# Side-chain swaps in a nanobody against a RAMA domain protein

The target is a RAMA domain-containing protein from Chitinophagaceae.

Target sequence: MSLSANTLKKTSITLKMLIDVGLLHAGQEIFCENPSIKGVINLDGSITVNVDGKDCHFEYLSGAARHIEKRSLNGWLYWHTSIEGEKFCIGSFRDQYLLNEKKPL

Starting nanobody, numbered sequentially along the chain: QVQLVETGGGLVQAGGSLRLSCATSGFSIRFSSAGWYRQAPGKERELVASIYYGGNTKYADSVKGRFTISRDNAKNTISLEMNSLKPDDTAVYYCNIVSLRPDEGENWGQGTQVTVSS

Predicted complex (target, then binder):
């Protein structure tokens, strides 16, 4: 079977778009490990993370990751969430959105 | 291993109804989003309906109010109820399932023909 290439660009997909279709929700807990940092996704797609007992706000996953790691890195791979005891990077939800909304050849 | 089998296609008169079903085996759909796509001869494949992991649904404008997508995670099935069918709905309909687990990835069924006669 051949699929038509009608691809939404991955780089244009935001957390707010994922919330709007129900893949993630406002208040979705996210985390990283080593160091162990927790945060939540806000309704507008921004992120609040708790670093050393202080809530810090970031517009993007990568900005939050950079704040912690002090280097540029892919926030979609850095941040995770847990669904029914199974860990998923946040990028898995973006990939599912991309595949569901538009199918490339 | 992983198999998606569509059933419920066929020939129906305009104004009639069909219910498509997509049965999966080899993995659970509980971590998956799914969709129904269709392709008529000479046309590009188009999204008909999708249902996200969290249960939210989306429909093509051409089928809104006539088609309903649903999922049953316990039975590992995705269904498309099609009402008020029109000749323009004639196509091969494909089930698509996308898992949050990278090793399960994206899977397609082989398709089921829906033919709506006037």
């Amino acid at each position: 079977m051949s699929l038509s290439a009608n691809t939404l660009k991955k780089t244009s997909i935001t957390l707010k778009m994922l919330i709007d279709v129900g893949l993630l929700h406002a208040g979705q807990e996210i985390f990283c490990e080593n160091p162990s940092i927790k945060g939540v996704i806000n309704l507008d797609g921004s992120i609040t993370v708790n670093v050393d007992g202080k809530d810090c706000h970031f517009e993007y996953l990568s900005g939050a990751a950079r704040h912690i790691e002090k280097r540029s890195l892919n926030g979609w791979l850095y941040w995770h969430t847990s669904i029914e005891g199974e860990k998923f990077c946040i990028g898995s939800f973006r990939d599912q959105y991309l595949l569901n909304e538009k199918k490339p050849l | 291993q992983v198999q998606l089998v569509e059933t419920g296609g066929g020939l129906v008169q305009a104004g009639g109804s069909l219910r498509l079903s997509c049965a999966t085996s080899g993995f659970s759909i509980r971590f998956s989003s799914a969709g129904w796509y269709r392709q008529a001869p000479g046309k590009e494949r188009e999204l008909v309906a999708s249902i996200y992991y969290g249960g939210n649904t989306k429909y093509a404008d051409s089928v809104k109010g006539r088609f309903t997508i649903s999922r049953d995670n316990a039975k590992n099935t995705i269904s498309l109820e099609m009402n008020s069918l029109k000749p323009d709905d004639t196509a091969v309909y494909y089930c698509n399932i996308v898992s949050l687990r990278p090793d399960e990835g994206e899977n397609w069924g082989q398709g089921t023909q829906v033919t709506v006669s006037s």

All structures and binding outcomes here are model predictions, not measurements.

## 1. S33->T

The S33->T candidate, modelled with the target, seemed to bind no differently from the starting design, our first reference. In CDR1, serine had hydrogen-bonded to target Q96 and N100. Threonine kept the Q96 bond but only packed against N100, apparently an even trade. The reference stayed.

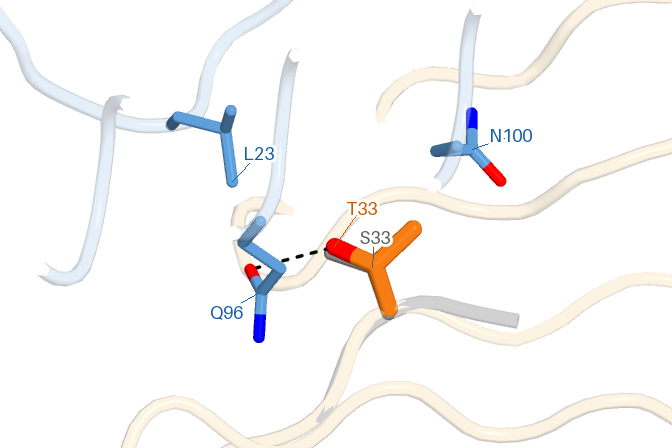
S33->T beside target L23, Q96 and N100, with the old side chain gray, the new one orange and target residues blue. Throughout, dashed lines are the polar contacts of just the one model drawn; the discussion ignores those that don't recur across predictions.

## 2. N96->K

N96->K strengthened predicted binding and entered the reference. This CDR3 residue gave up a hydrogen bond to target K103 and lay against target L99 instead. The pose shifted: framework Y37 bonded to that leucine's backbone, while binder Y52 and K58 lost their links to target E101. The gain may have come from the whole rearrangement.

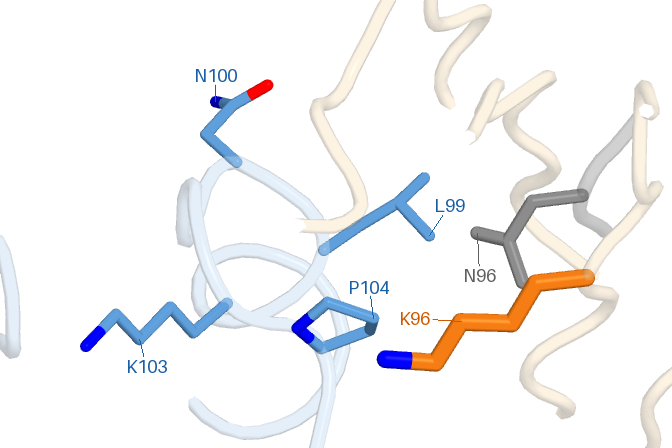
N96->K with target L99, N100, K103 and P104.

## 3. S32->D

Next to the reference, S32->D was predicted to bind worse, and it was dropped. Both serine and aspartate at this CDR1 position only grazed target Q96, so the contacts did not explain the loss.

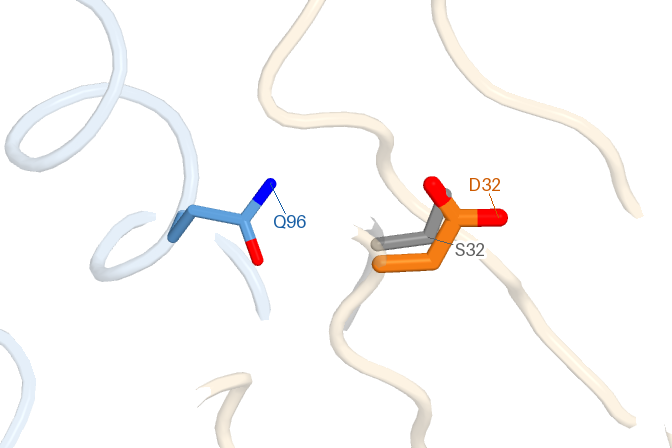
S32->D near target Q96.

## 4. V98->T

The modelled V98->T candidate seemed to bind about as well as the reference, which stayed. Both CDR3 residues packed on target Q96 and bonded to it through their backbone, which a similarly shaped side chain could readily preserve. Threonine also reached target L99, while contacts elsewhere came and went.

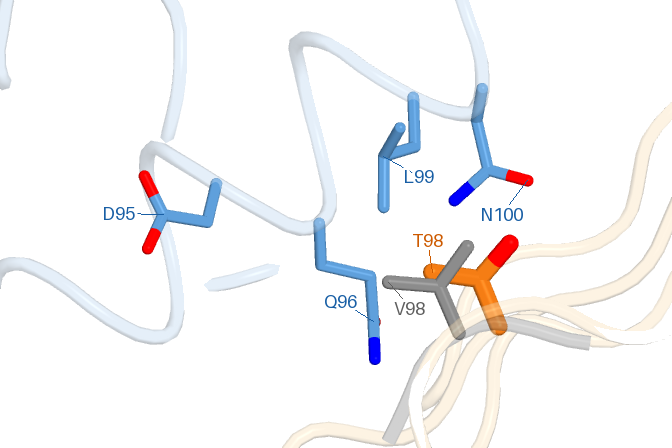
V98->T with target D95, Q96, L99 and N100.

## 5. S33->L

S33->L made predicted binding stronger and was kept. Leucine gave up serine's hydrogen bonds to target Q96 and packed against both Q96 and N100, while binder Y53 gained contact with target F93. Although these two helix residues are polar, covering them with a larger nonpolar side chain seemed more useful than bonding to them.

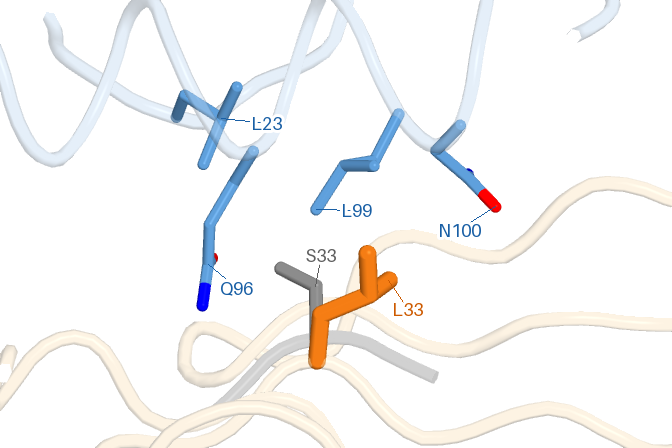
S33->L with target L23, Q96, L99 and N100.

## 6. Y53->S

Compared with the reference, Y53->S bound worse in the prediction and was set aside. The CDR2 tyrosine had packed on target L23, I83 and F93 and bonded to the L23 backbone. Serine made no lasting contact, probably leaving that hydrophobic patch uncovered in this design.

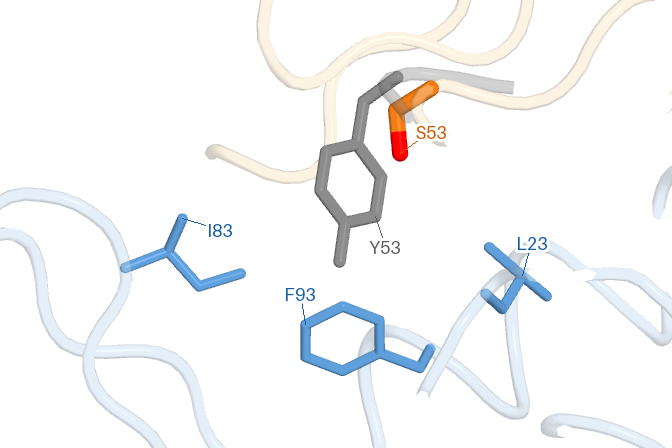
Y53->S with target L23, I83 and F93.

## 7. L33->T

The L33->T candidate was modelled as a weaker binder, so leucine stayed. Threonine still touched target Q96 and N100 and added a hydrogen bond to Q96, but binder Y53 lost its packing on target F93. Again, polar bonding seemed a poor substitute for nonpolar bulk here.

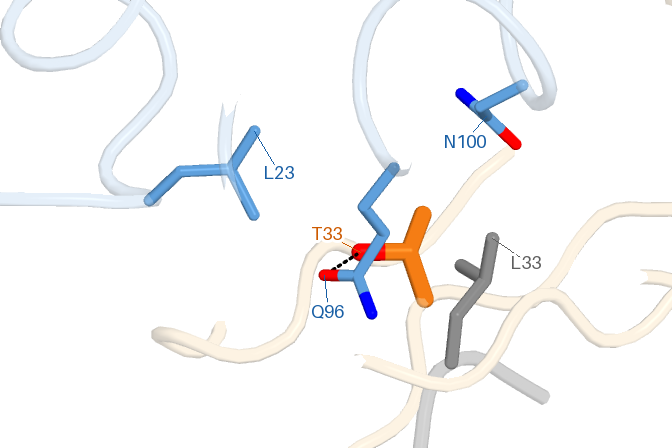
L33->T with target L23, Q96 and N100.

## 8. Y52->A

Y52->A made predicted binding much weaker and was discarded. This CDR2 tyrosine had lain against target V21, L23 and N100, hydrogen-bonding to N100 and E101. Alanine merely brushed target G22, and binder S50, N56 and K58 also lost hydrogen bonds. The ring likely both covered the surface and steadied its neighbours.

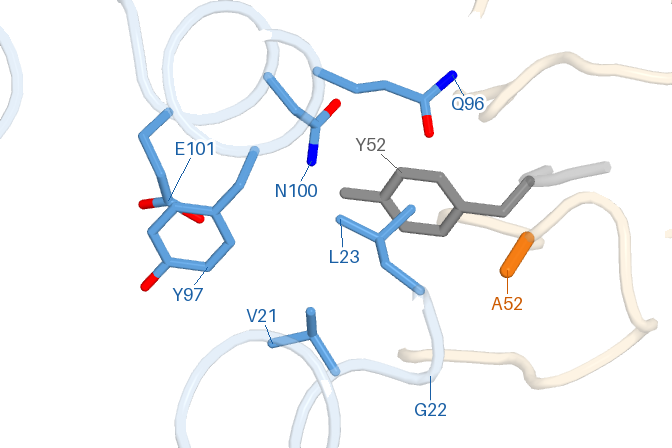
Y52->A with target V21, G22, L23, Y97, N100 and E101.

## 9. L33->I/Y53->S

Against the reference, L33->I/Y53->S was predicted to bind better, and both swaps were carried forward. Isoleucine kept the packing on target Q96 and N100 and added L23, while serine only skimmed target G22 and L23. Since Y53->S alone had hurt, isoleucine appeared to make the difference, perhaps by taking over L23 from the tyrosine. Whether serine helped alongside it remained unknown.

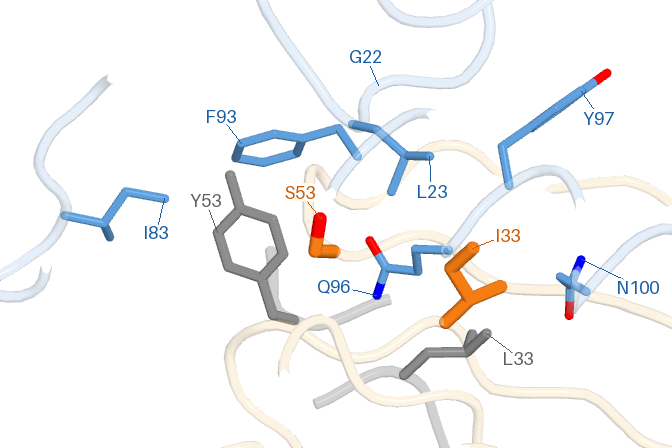
L33->I/Y53->S with target G22, L23, I83, F93, Q96 and N100.

## 10. S32->D

Modelled in this newer background, S32->D seemed to bind no differently, and the reference stayed. Either residue again made only glancing contact with target Q96, though binder K96 lost its bond to the target N100 backbone. The earlier penalty evidently depended on context.

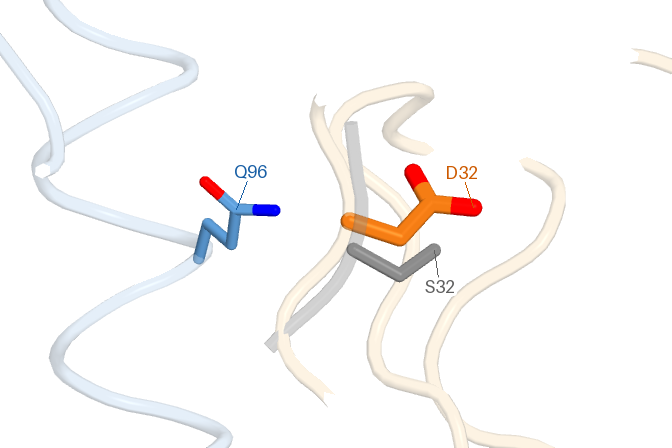
S32->D beside target Q96.

## 11. R101->S/E106->D

R101->S/E106->D sharply weakened predicted binding, and neither swap was kept. In CDR3, arginine's salt bridge to target E86 disappeared, as did glutamate's packing on target L99. The pose shifted, with serine's backbone bonding to target K10 and aspartate finding no stable partner. Both shorter side chains may have lacked the necessary reach, but their effects could not be separated.

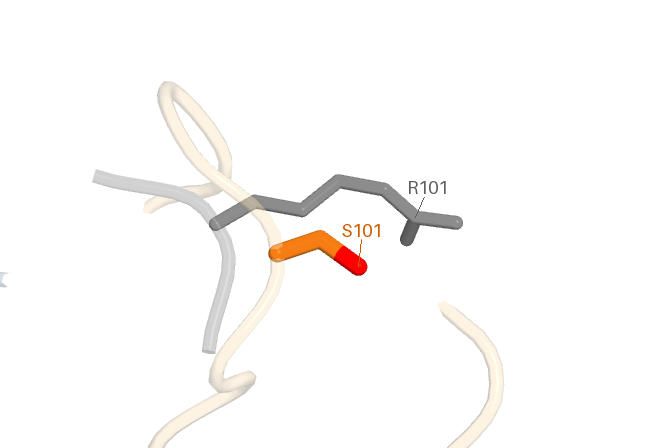
R101->S, with the old binder laid onto the new pose and no target residue close enough to draw.

## 12. Y52->V/S99->V

Beside the reference, Y52->V/S99->V was predicted to bind far worse and was dropped. The model could not place this candidate reliably, so its contacts were unknown. The tyrosine had packed on target V21 and L23 and bonded to E101, whereas the CDR3 serine had scarcely met target Q96. The alanine result made losing tyrosine the likelier cause, without clearing the other swap.

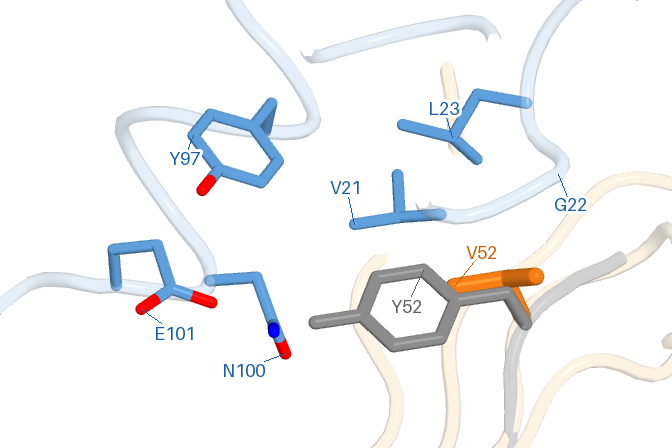
Y52->V, laid onto the earlier design's pose, with target V21, G22, L23, Y97, N100 and E101.

## 13. G54->L

The G54->L candidate was modelled as a stronger binder and became the reference. Glycine in CDR2 had offered only a backbone hydrogen bond to the backbone of target G22. Leucine preserved it and lay along the target loop from G22 through H25, while binder Y52 and N56 also settled against G22. The side chain probably filled unused space.

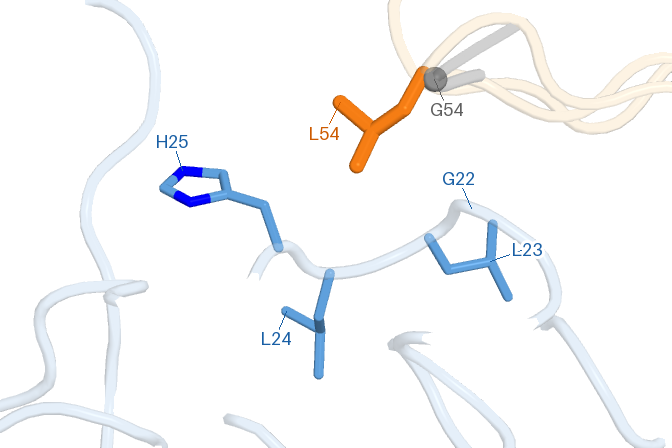
G54->L with target G22, L23, L24 and H25.

## 14. L54->F

L54->F weakened predicted binding, so leucine remained. Phenylalanine made the same backbone bond and touched the same target residues, G22 through H25. The contacts gave no explanation, although a rigid ring may have fitted the loop less comfortably.

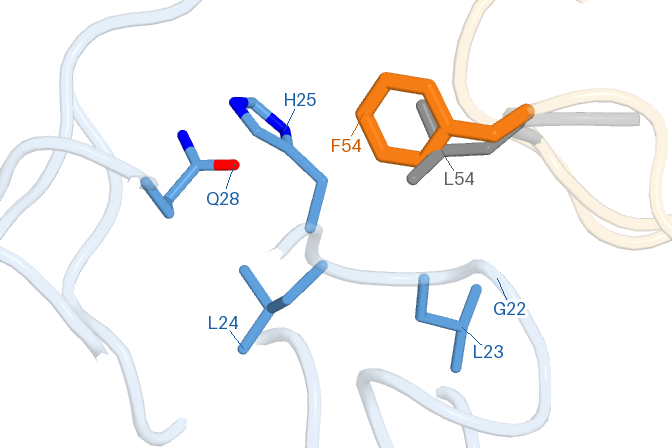
L54->F with target G22, L23, L24, H25 and Q28.

## 15. K96->N

Relative to the reference, K96->N was predicted to bind about equally well, and lysine stayed. By now lysine was hydrogen-bonding to target N100 and its backbone. Asparagine returned to target K103, and framework Y37 moved from target P104 to K103 too. The two arrangements seemed interchangeable, so lysine's earlier advantage did not hold in this background.

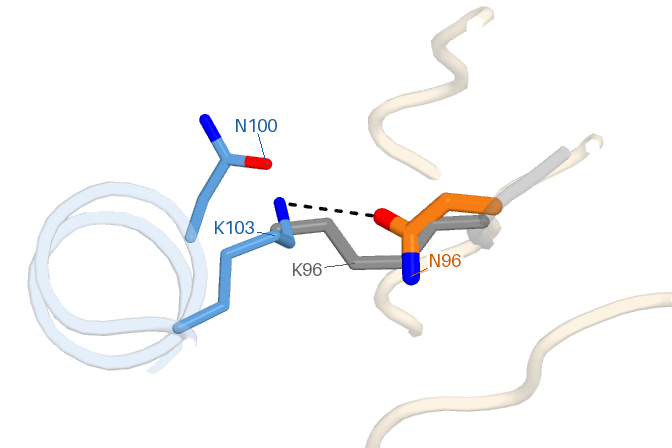
K96->N with target N100 and K103.

## 16. Y52->I/N56->I

The modelled Y52->I/N56->I candidate seemed a much weaker binder and was discarded. I52 touched target G22 and L23 but missed V21, and I56 only grazed V21 and G22, where asparagine had packed. Binder L54 also lost its backbone bond and part of its packing. CDR2 appeared to loosen, consistent with the other tyrosine replacements, though either swap could have contributed.

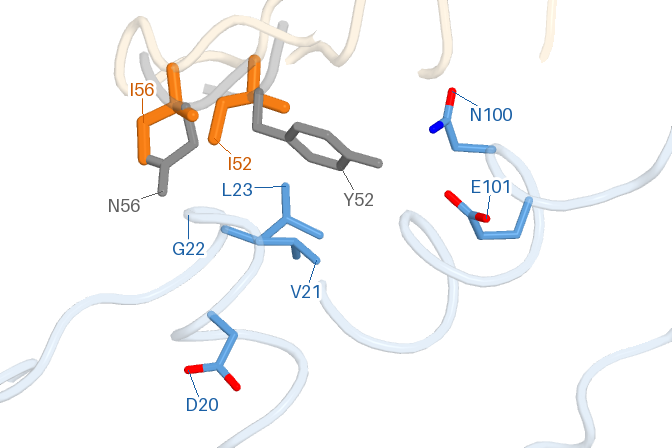
Y52->I/N56->I with target D20, V21, G22, L23, N100 and E101.

## The resulting design

The best design was candidate 13, carrying S33->I/Y53->S/G54->L/N96->K. It was predicted to bind far better than the start, with a confidently modelled interface.

Final nanobody: QVQLVETGGGLVQAGGSLRLSCATSGFSIRFSIAGWYRQAPGKERELVASIYSLGNTKYADSVKGRFTISRDNAKNTISLEMNSLKPDDTAVYYCKIVSLRPDEGENWGQGTQVTVSS

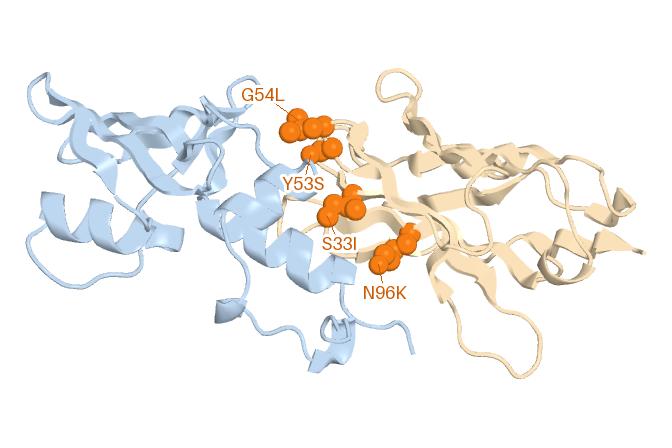
The final complex, with the target pale blue, the binder pale orange and side chains differing from the start as orange spheres.

## What this target wants from a binder

The predictions favored nonpolar packing around the target's V21 to H25 stretch and the helix bearing Q96 and N100. On the binder, that meant tyrosine at 52, leucine rather than glycine or phenylalanine at 54, and isoleucine or leucine rather than serine or threonine at 33. Serine at 53 worked with I33 but not with L33.

Binder R30 and R101 formed salt bridges with target E84 and E86, while binder F31 and L100 covered the patch around target F88. Most of these residues were never varied, so their importance was inferred from contacts. Binder position 98 accepted valine or threonine, and 96 eventually accepted lysine or asparagine.

The predictions argued most strongly against shrinking binder Y52 or shortening R101 and E106 together. Aspartate at binder position 32 was neutral at best.